The starting design was an antibody Fv, a pair of heavy-chain and light-chain variable domains, set against the bacterial ribonuclease VapC. All structures and binding effects described here are model predictions, and experiments might show something different.

Target sequence: MSWLLDTCALSEYVRKTPAPEVIRWLDEQDESSLFISVISLGEIEKGILKLRASDPRRSQKLTAWLGKVEQRFAGRILPLDAAALHVWAQIAATAELAGQPLPVMDGLIMATAQCHGLTVVTRNVQDFTLYPQVFNPWAL

Starting design: VH: EVQLVESGGGLVQPGGSLRLSCAASGFILSYYPSSWVRQAPGKGLEWVATITGSLGLTYYLDSVKGRFTISRDSSKNTLYLQMNSLRAEDTAVYYCAPIGVFGLMYWGQGTLVTVSS VL: DIQMTQSPSSLSASVGDRVTITCKASQNINKGLAWYQQKPGKAPKTLIYLASILQTGVPSRFSGSGSGTDFTLTISSLQPEDFATYFCLQLYSYPWTFGQGTKVEIK

Modelled complex:
Amino acid sequence: MSWLLDTCALSEYVRKTPAPEVIRWLDEQDESSLFISVISLGEIEKGILKLRASDPRRSQKLTAWLGKVEQRFAGRILPLDAAALHVWAQIAATAELAGQPLPVMDGLIMATAQCHGLTVVTRNVQDFTLYPQVFNPWAL
Amino acid sequence: EVQLVESGGGLVQPGGSLRLSCAASGFILSYYPSSWVRQAPGKGLEWVATITGSLGLTYYLDSVKGRFTISRDSSKNTLYLQMNSLRAEDTAVYYCAPIGVFGLMYWGQGTLVTVSS
Amino acid sequence: DIQMTQSPSSLSASVGDRVTITCKASQNINKGLAWYQQKPGKAPKTLIYLASILQTGVPSRFSGSGSGTDFTLTISSLQPEDFATYFCLQLYSYPWTFGQGTKVEIK
Repeated sequence: MSWLLDTCALSEYVRKTPAPEVIRWLDEQDESSLFISVISLGEIEKGILKLRASDPRRSQKLTAWLGKVEQRFAGRILPLDAAALHVWAQIAATAELAGQPLPVMDGLIMATAQCHGLTVVTRNVQDFTLYPQVFNPWAL
Repeated sequence: EVQLVESGGGLVQPGGSLRLSCAASGFILSYYPSSWVRQAPGKGLEWVATITGSLGLTYYLDSVKGRFTISRDSSKNTLYLQMNSLRAEDTAVYYCAPIGVFGLMYWGQGTLVTVSS
Repeated sequence: DIQMTQSPSSLSASVGDRVTITCKASQNINKGLAWYQQKPGKAPKTLIYLASILQTGVPSRFSGSGSGTDFTLTISSLQPEDFATYFCLQLYSYPWTFGQGTKVEIK
């Protein structure tokens, strides 16, 4: 089984009060089976930059942590390429024609997972109802 | 329109080998997972193997692991199944089954593999 | 591995009848289930994906419902062309597993 961590699952490692069952589940997985998206890196960095003025110490710690994430997941950070965007276009068009448009970021994560046959690891299963392989480690 | 054409089936003795091919049109195999699914005569459907999109991760039914190899040639838009050390229980119609959006499985017409002495 | 159990294994029904086929998963698969129709000598054909979404070109008399472990395929008014075997498939996790099939015979 190979896993695509959404942003909330990856961020659990640095939450002030992480869910211990989620961390245990993540730590039990084979490292080579865990993938992340460039989208999640972007979302995390955006959050870090927004903290810079109000909590500069936390921002600096998270910046260092993000650097470690990029090293840890080298070779397992999935790009947003032509294949992913082709798959996203199919998903997004179908959802819009059904009157149920998706937030762009959720659609791109879903398309990345589908392109590579990965299971999405998320707290928010309801955001991924158009993809069959979705797992919530918070509901363990 | 998605079109899938399997070939390479036939009669082979136990312990022999065959290579199945599936040529696809109207569907970019390298963008999606692709599977082989088999059906023994008079029996139900059984998933055999999957190769994922550009990452090329592979998954196998336990009974074929180590004997069968799924692969893809993206330049020819063709899926393969190399079957070695064939056994009588591998006798089946083999379907090419790429997986589109939403887990929508497409199906070829099938190619028959018969393993008997 | 996730076991998929279909019921019944076969049934006979008349044209116009409402037919219900069930599929039970050995564990939660969310909505990661599809339904297929297979006629003798032919490849399977997708009817329903994501438990309840009807494939384009499939007649509206077919419907799917359920999530988690219990799933149902319904044919609201059976037609002569619906004589076939029906399979469910879980696409939630590898190994992907089919139900054993339900043969529908038209009287």

Numbering runs sequentially along each chain, without a standard antibody scheme. The heavy-chain loops lay against the target's helical surface around His86, Ile91 and Gln114 to His116. The light-chain loops met the target's Met1 and its loop from Leu130 to Val134.

## Step 1: Two marginal contacts

Heavy-chain Ser54Arg + light-chain Ile53Leu changed residues that only grazed the target's His116 and Leu130, respectively. This form was predicted to grip the target far less tightly than the starting design, which remained the running best. It could not be placed reliably. Arginine may have been too bulky for that loop, though the leucine could also have contributed.

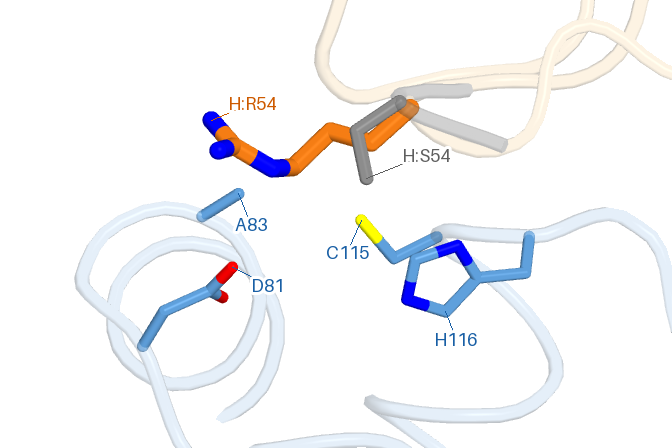
Heavy-chain Ser54Arg near target Asp81, Ala83, Cys115 and His116, with the old side chain gray, the new one orange and the target blue. The close-ups each come from a single predicted structure, whose polar contacts are dashed; the text counts only contacts that most of the models share.

## Step 2: The third heavy-chain loop

Heavy-chain Gly100Leu + Val101Leu + Phe102Met rewrote CDR-H3. Val101 had rested on the target's Gln90 and Ile91, and Phe102 on its Ile91, Thr94 and Leu130. The backbones of Gly100 and Phe102 had hydrogen-bonded to target Gln114.

Predicted binding strength shrank, and the variant was dropped. Its orientation was uncertain, but flexible methionine may have covered this largely hydrophobic patch less well than a flat ring.

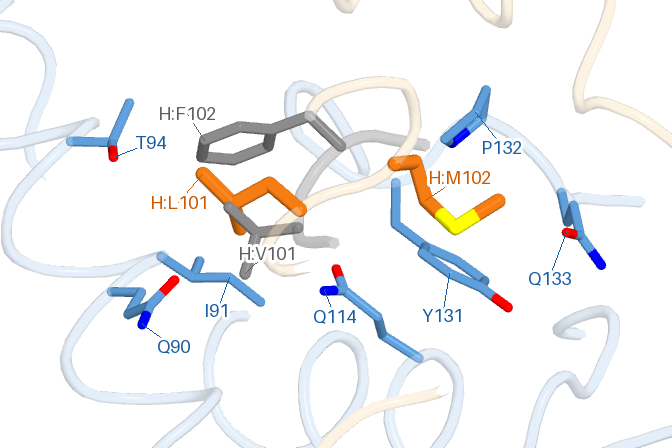
Heavy-chain Phe102Met and Val101Leu beside target Gln90, Ile91, Thr94 and Gln114.

## Step 3: Moving a hydroxyl

Heavy-chain Tyr59Asn + Phe102Tyr replaced a hydrogen-bond partner of target Ser2 and added a hydroxyl to the ring on target Ile91. The modelled interface became weaker, so the running best stood. No dependable arrangement emerged. Asparagine may have been too short, or the hydroxyl costly to bury.

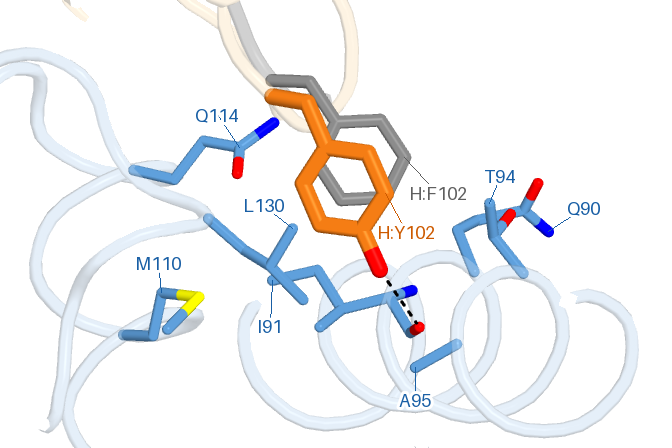
Heavy-chain Phe102Tyr among target Ile91, Thr94, Met110 and Leu130.

## Step 4: Prolines in the loops

The substitutions were heavy-chain Tyr32Pro + Ser54Pro + light-chain Tyr92Leu. Tyr32 had hydrogen-bonded to target His86 and leaned on it and Val87. Ser54 had brushed target His116, and Tyr92 had skimmed target Met1, Thr119 and Pro132 to Phe135.

This form was expected to hold the target much less tightly and was discarded. Its position was unresolved. Proline restricts the backbone and lacks an amide hydrogen, so it may have distorted either heavy-chain loop.

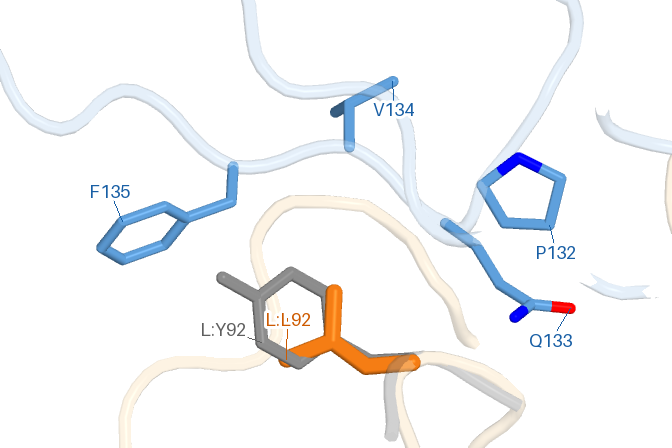
Light-chain Tyr92Leu beside target Pro132, Gln133, Val134 and Phe135.

## Step 5: Leucine and phenylalanine

Heavy-chain Leu55Val + Phe102Tyr shortened a side chain lying on target Phe35, Leu78 and His116, and revisited the ring on target Ile91. Computed binding strength fell, leaving the running best unchanged. The complex was again poorly defined. Sharing Phe102Tyr with step 3 cast suspicion on the hydroxyl, although it was never tested alone.

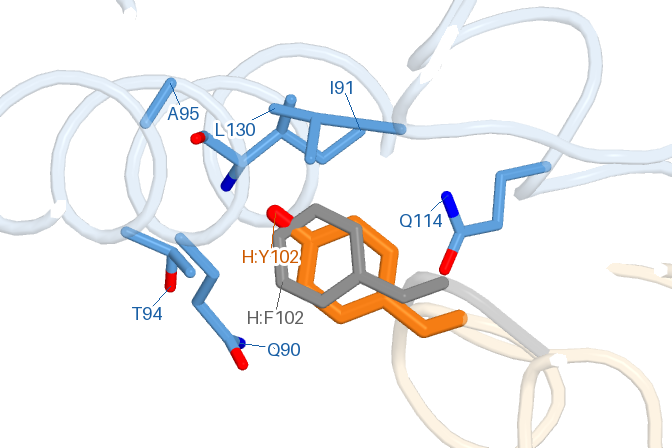
Heavy-chain Phe102Tyr near target Gln90, Ile91, Thr94 and Leu130.

## Step 6: Two tyrosines

Heavy-chain Tyr31Phe + light-chain Tyr94Asp altered one ring resting on target Ala83 and His86 and another at the fringe of target Met1, Gly117 and Gln133. The predicted interface weakened, and neither substitution was kept. Without a trustworthy structure the cause stayed open: losing the hydroxyl and introducing a charge were both candidates.

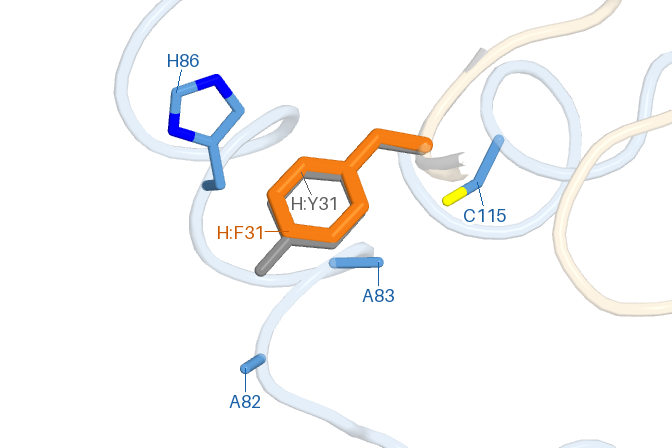
Heavy-chain Tyr31Phe beside target Ala82, Ala83, His86 and Cys115.

## Step 7: Side-chain size

Heavy-chain Pro33Trp + Leu55Val enlarged a residue just within reach of target Gln114, Cys115 and Gly117, and trimmed the leucine on target Phe35, Leu78 and His116. This form was predicted to grip less tightly and was set aside. It settled into no clear placement, perhaps because tryptophan needed more room than was available.

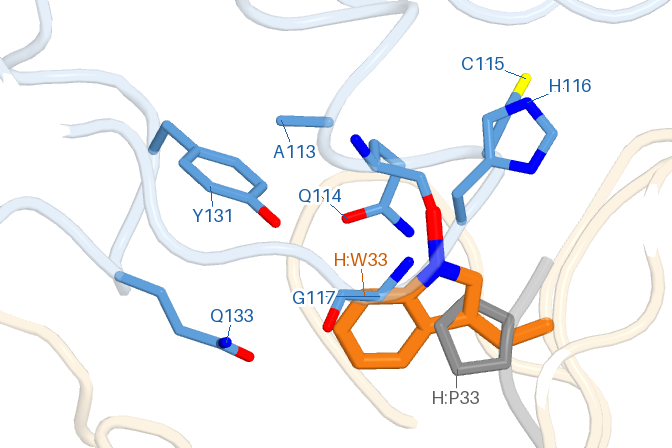
Heavy-chain Pro33Trp near target Gln114, Cys115, His116 and Gly117.

## Step 8: Arginine and tyrosine

Heavy-chain Tyr32Arg + light-chain Leu50Tyr replaced the ring on target His86 and Val87 and the leucine against target Leu130, Tyr131 and Pro132. Expected binding strength dropped sharply, so the starting design stayed the running best. The docking was uncertain, but the new charge or the larger ring may have fitted badly.

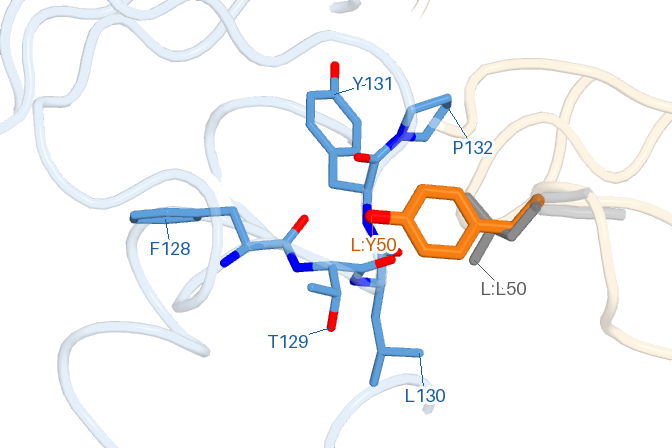
Light-chain Leu50Tyr, laid onto the earlier design's pose, near target Leu130, Tyr131 and Pro132.

## Step 9: The third light-chain loop

Light-chain Tyr92Phe + Trp96Phe changed two loosely engaged CDR-L3 rings, the first skirting the target's Met1, Thr119 and Pro132 to Phe135, the second its Gln133. The modelled interface became stronger, and this variant became the running best.

Phe92 now rested on target Val134 and Phe96 on target Gln133, while heavy-chain Leu57 left target Phe35. The smaller, nonpolar rings probably seated more closely.

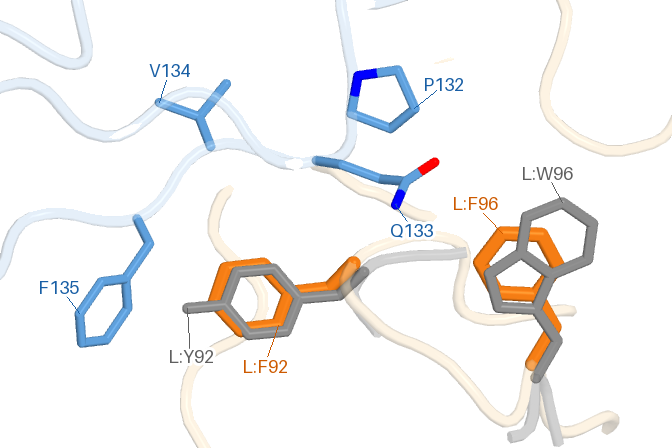
Light-chain Tyr92Phe and Trp96Phe against target Pro132, Gln133, Val134 and Phe135.

## Step 10: Around target His116 and Met1

The substitutions were heavy-chain Pro33Val + Thr52Ser + light-chain Ser93Phe. Pro33 had grazed target Gln114, Cys115 and Gly117. Thr52 had lain against target His116 and hydrogen-bonded to its backbone, and Ser93 had touched target Met1.

This form was predicted to grip more tightly, and all three substitutions were carried forward. Val33 and Ser52 both contacted target His116, although the hydrogen bond was gone. Phe93 spread across target Met1, Trp3 and Phe135, a hydrophobic patch that plausibly suited its ring. Heavy-chain Tyr32 also gained a hydrogen bond to target Gln90, and light-chain Tyr94 settled on target Met1.

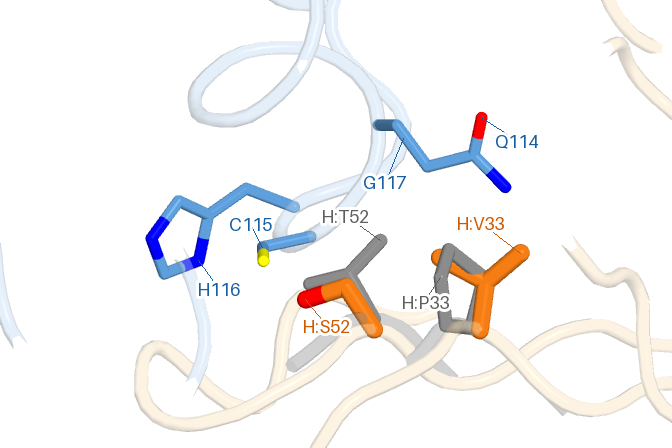
Heavy-chain Thr52Ser and Pro33Val beside target Gln114, Cys115, His116 and Gly117.

## Step 11: An acid and two rings

Heavy-chain Ser52Asp + Phe102Thr + light-chain Phe93Leu changed the serine on target His116 and the rings on the target's Ile91 and Trp3 patches. Predicted binding strength shrank, and the step 10 design remained the running best.

Asp52 hydrogen-bonded to target His116, but Thr102 made no lasting contact and Leu93 reached only target Met1. The lost packing probably outweighed the new bond.

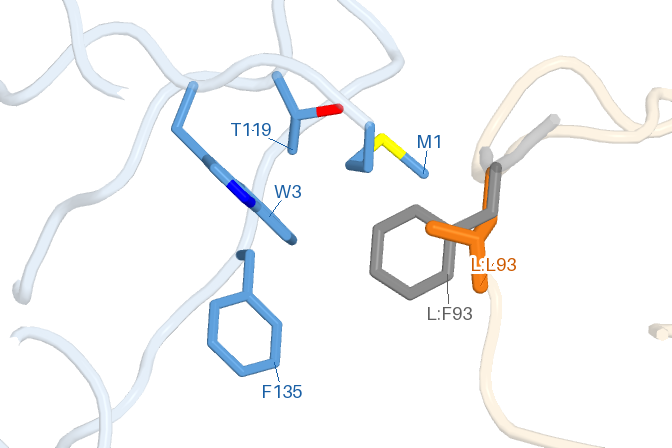
Light-chain Phe93Leu near target Met1, Trp3, Thr119 and Phe135.

## Step 12: Threonine and asparagine

Heavy-chain Ser52Thr + light-chain Phe93Asn restored the original residue beside target His116 and made the side chain on target Met1, Trp3 and Phe135 polar. The computed interface became far weaker, and the pair was rejected.

Thr52 regained its bond to the target His116 backbone and touched target Gly117, while Asn93 kept only target Met1. As in step 11, uncovering the target's aromatic residues was a likely cost.

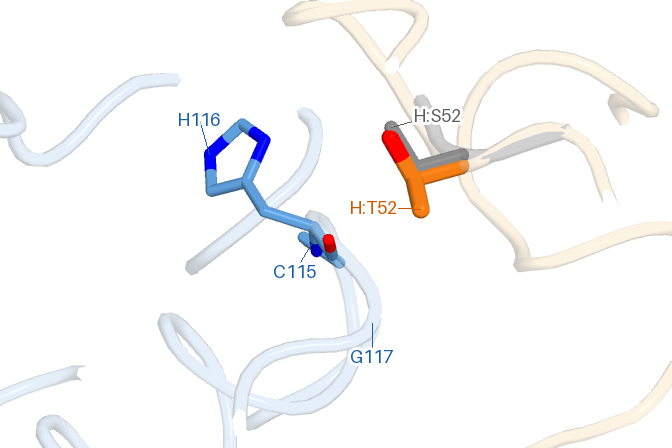
Heavy-chain Ser52Thr beside target Cys115, His116 and Gly117.

## Step 13: Larger light-chain side chains

Light-chain Leu50Phe + Ile53Phe + Tyr94Trp enlarged residues that respectively lay on target Leu130 and Pro132, brushed target Leu130 and rested on target Met1. This form was expected to grip far less tightly and was not retained.

Phe50 spanned target Thr129 to Pro132, and Phe53 pressed on target Leu130. However, Trp94 largely left target Met1, and light-chain Asn30 lost its hydrogen bond to the target Val134 backbone. The added bulk may have shifted the light chain.

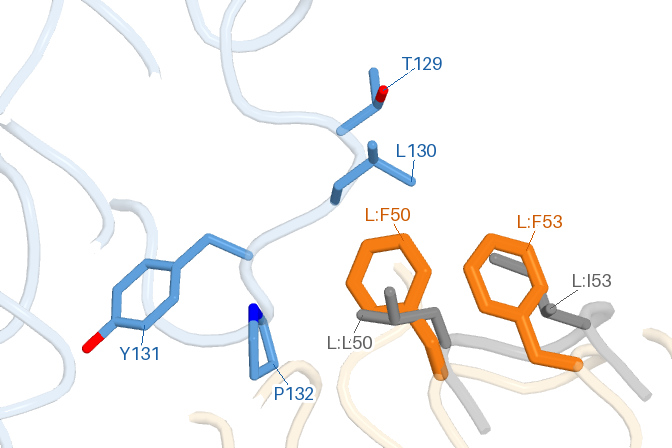
Light-chain Leu50Phe and Ile53Phe against target Thr129, Leu130, Tyr131 and Pro132.

## Step 14: Exchanging glycines

Heavy-chain Leu55Gly + Gly100Asp removed the side chain on target Phe35, Leu78 and His116, and replaced the glycine whose backbone bonded to target Gln114. Predicted binding strength grew, giving a new running best.

Gly55 only grazed target His116, and Asp100 target Gln114, so their own contacts did not explain the gain. Elsewhere, heavy-chain Tyr31 reached target Val87, and the backbones of heavy-chain Tyr31 and Ser54 bonded to target Gln114 and Cys115, respectively. Heavy-chain Tyr32 lost target Val87 and Gln90, and light-chain Leu91 lost target Pro132. Glycine's flexibility may have let the loops resettle in a way valine could not.

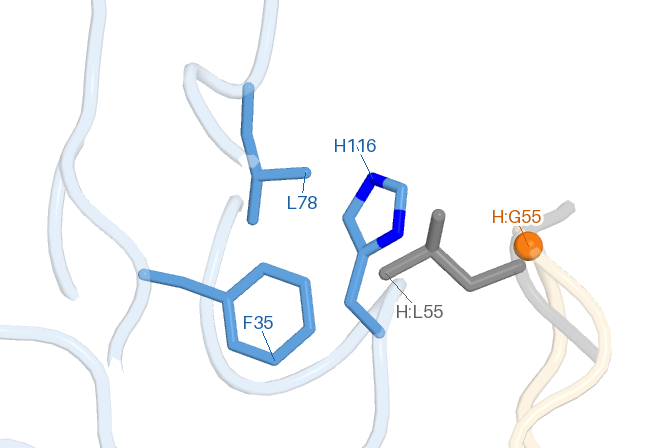
Heavy-chain Leu55Gly near target Phe35, Leu78 and His116.

## What the predictions favored

The best design overall came from step 14. It carried heavy-chain Pro33Val + Thr52Ser + Leu55Gly + Gly100Asp and light-chain Tyr92Phe + Ser93Phe + Trp96Phe. It was predicted to bind far more strongly than the starting design, with a confidently modelled interface.

Final design: VH: EVQLVESGGGLVQPGGSLRLSCAASGFILSYYVSSWVRQAPGKGLEWVATISGSGGLTYYLDSVKGRFTISRDSSKNTLYLQMNSLRAEDTAVYYCAPIDVFGLMYWGQGTLVTVSS VL: DIQMTQSPSSLSASVGDRVTITCKASQNINKGLAWYQQKPGKAPKTLIYLASILQTGVPSRFSGSGSGTDFTLTISSLQPEDFATYFCLQLFFYPFTFGQGTKVEIK

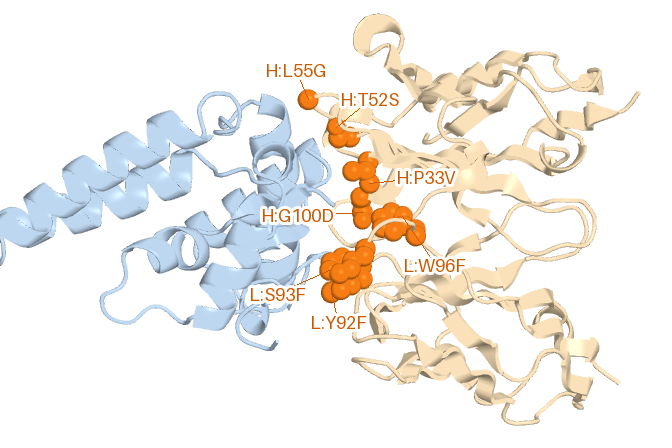
The final complex, with the target pale blue, the binder pale orange and side chains that differ from the start as orange spheres.

The predictions favored phenylalanine on two target patches: heavy-chain Phe102 over Ile91, Thr94 and Leu130, and light-chain Phe93 over Met1, Trp3 and Phe135. Light-chain Phe92 and Phe96 added packing on target Val134 and Gln133, while heavy-chain Tyr31 and Val101 covered the helix around target His86 to Ile91.

Along target Gln114 to His116, the favored design used backbone hydrogen bonds from heavy-chain Tyr31, Gly53, Ser54 and Ile99, with small residues at heavy-chain positions 52 to 55. Heavy-chain Tyr59 and light-chain Asn30 bonded to the target's backbone at Gly117 and Val134.

The predictions argued against replacing heavy-chain Phe102 or light-chain Phe93, placing tryptophan at heavy-chain position 33, using arginine or proline at heavy-chain positions 32 and 54, and putting a ring at light-chain position 50. Because every step combined substitutions, these single-position preferences remained inferences.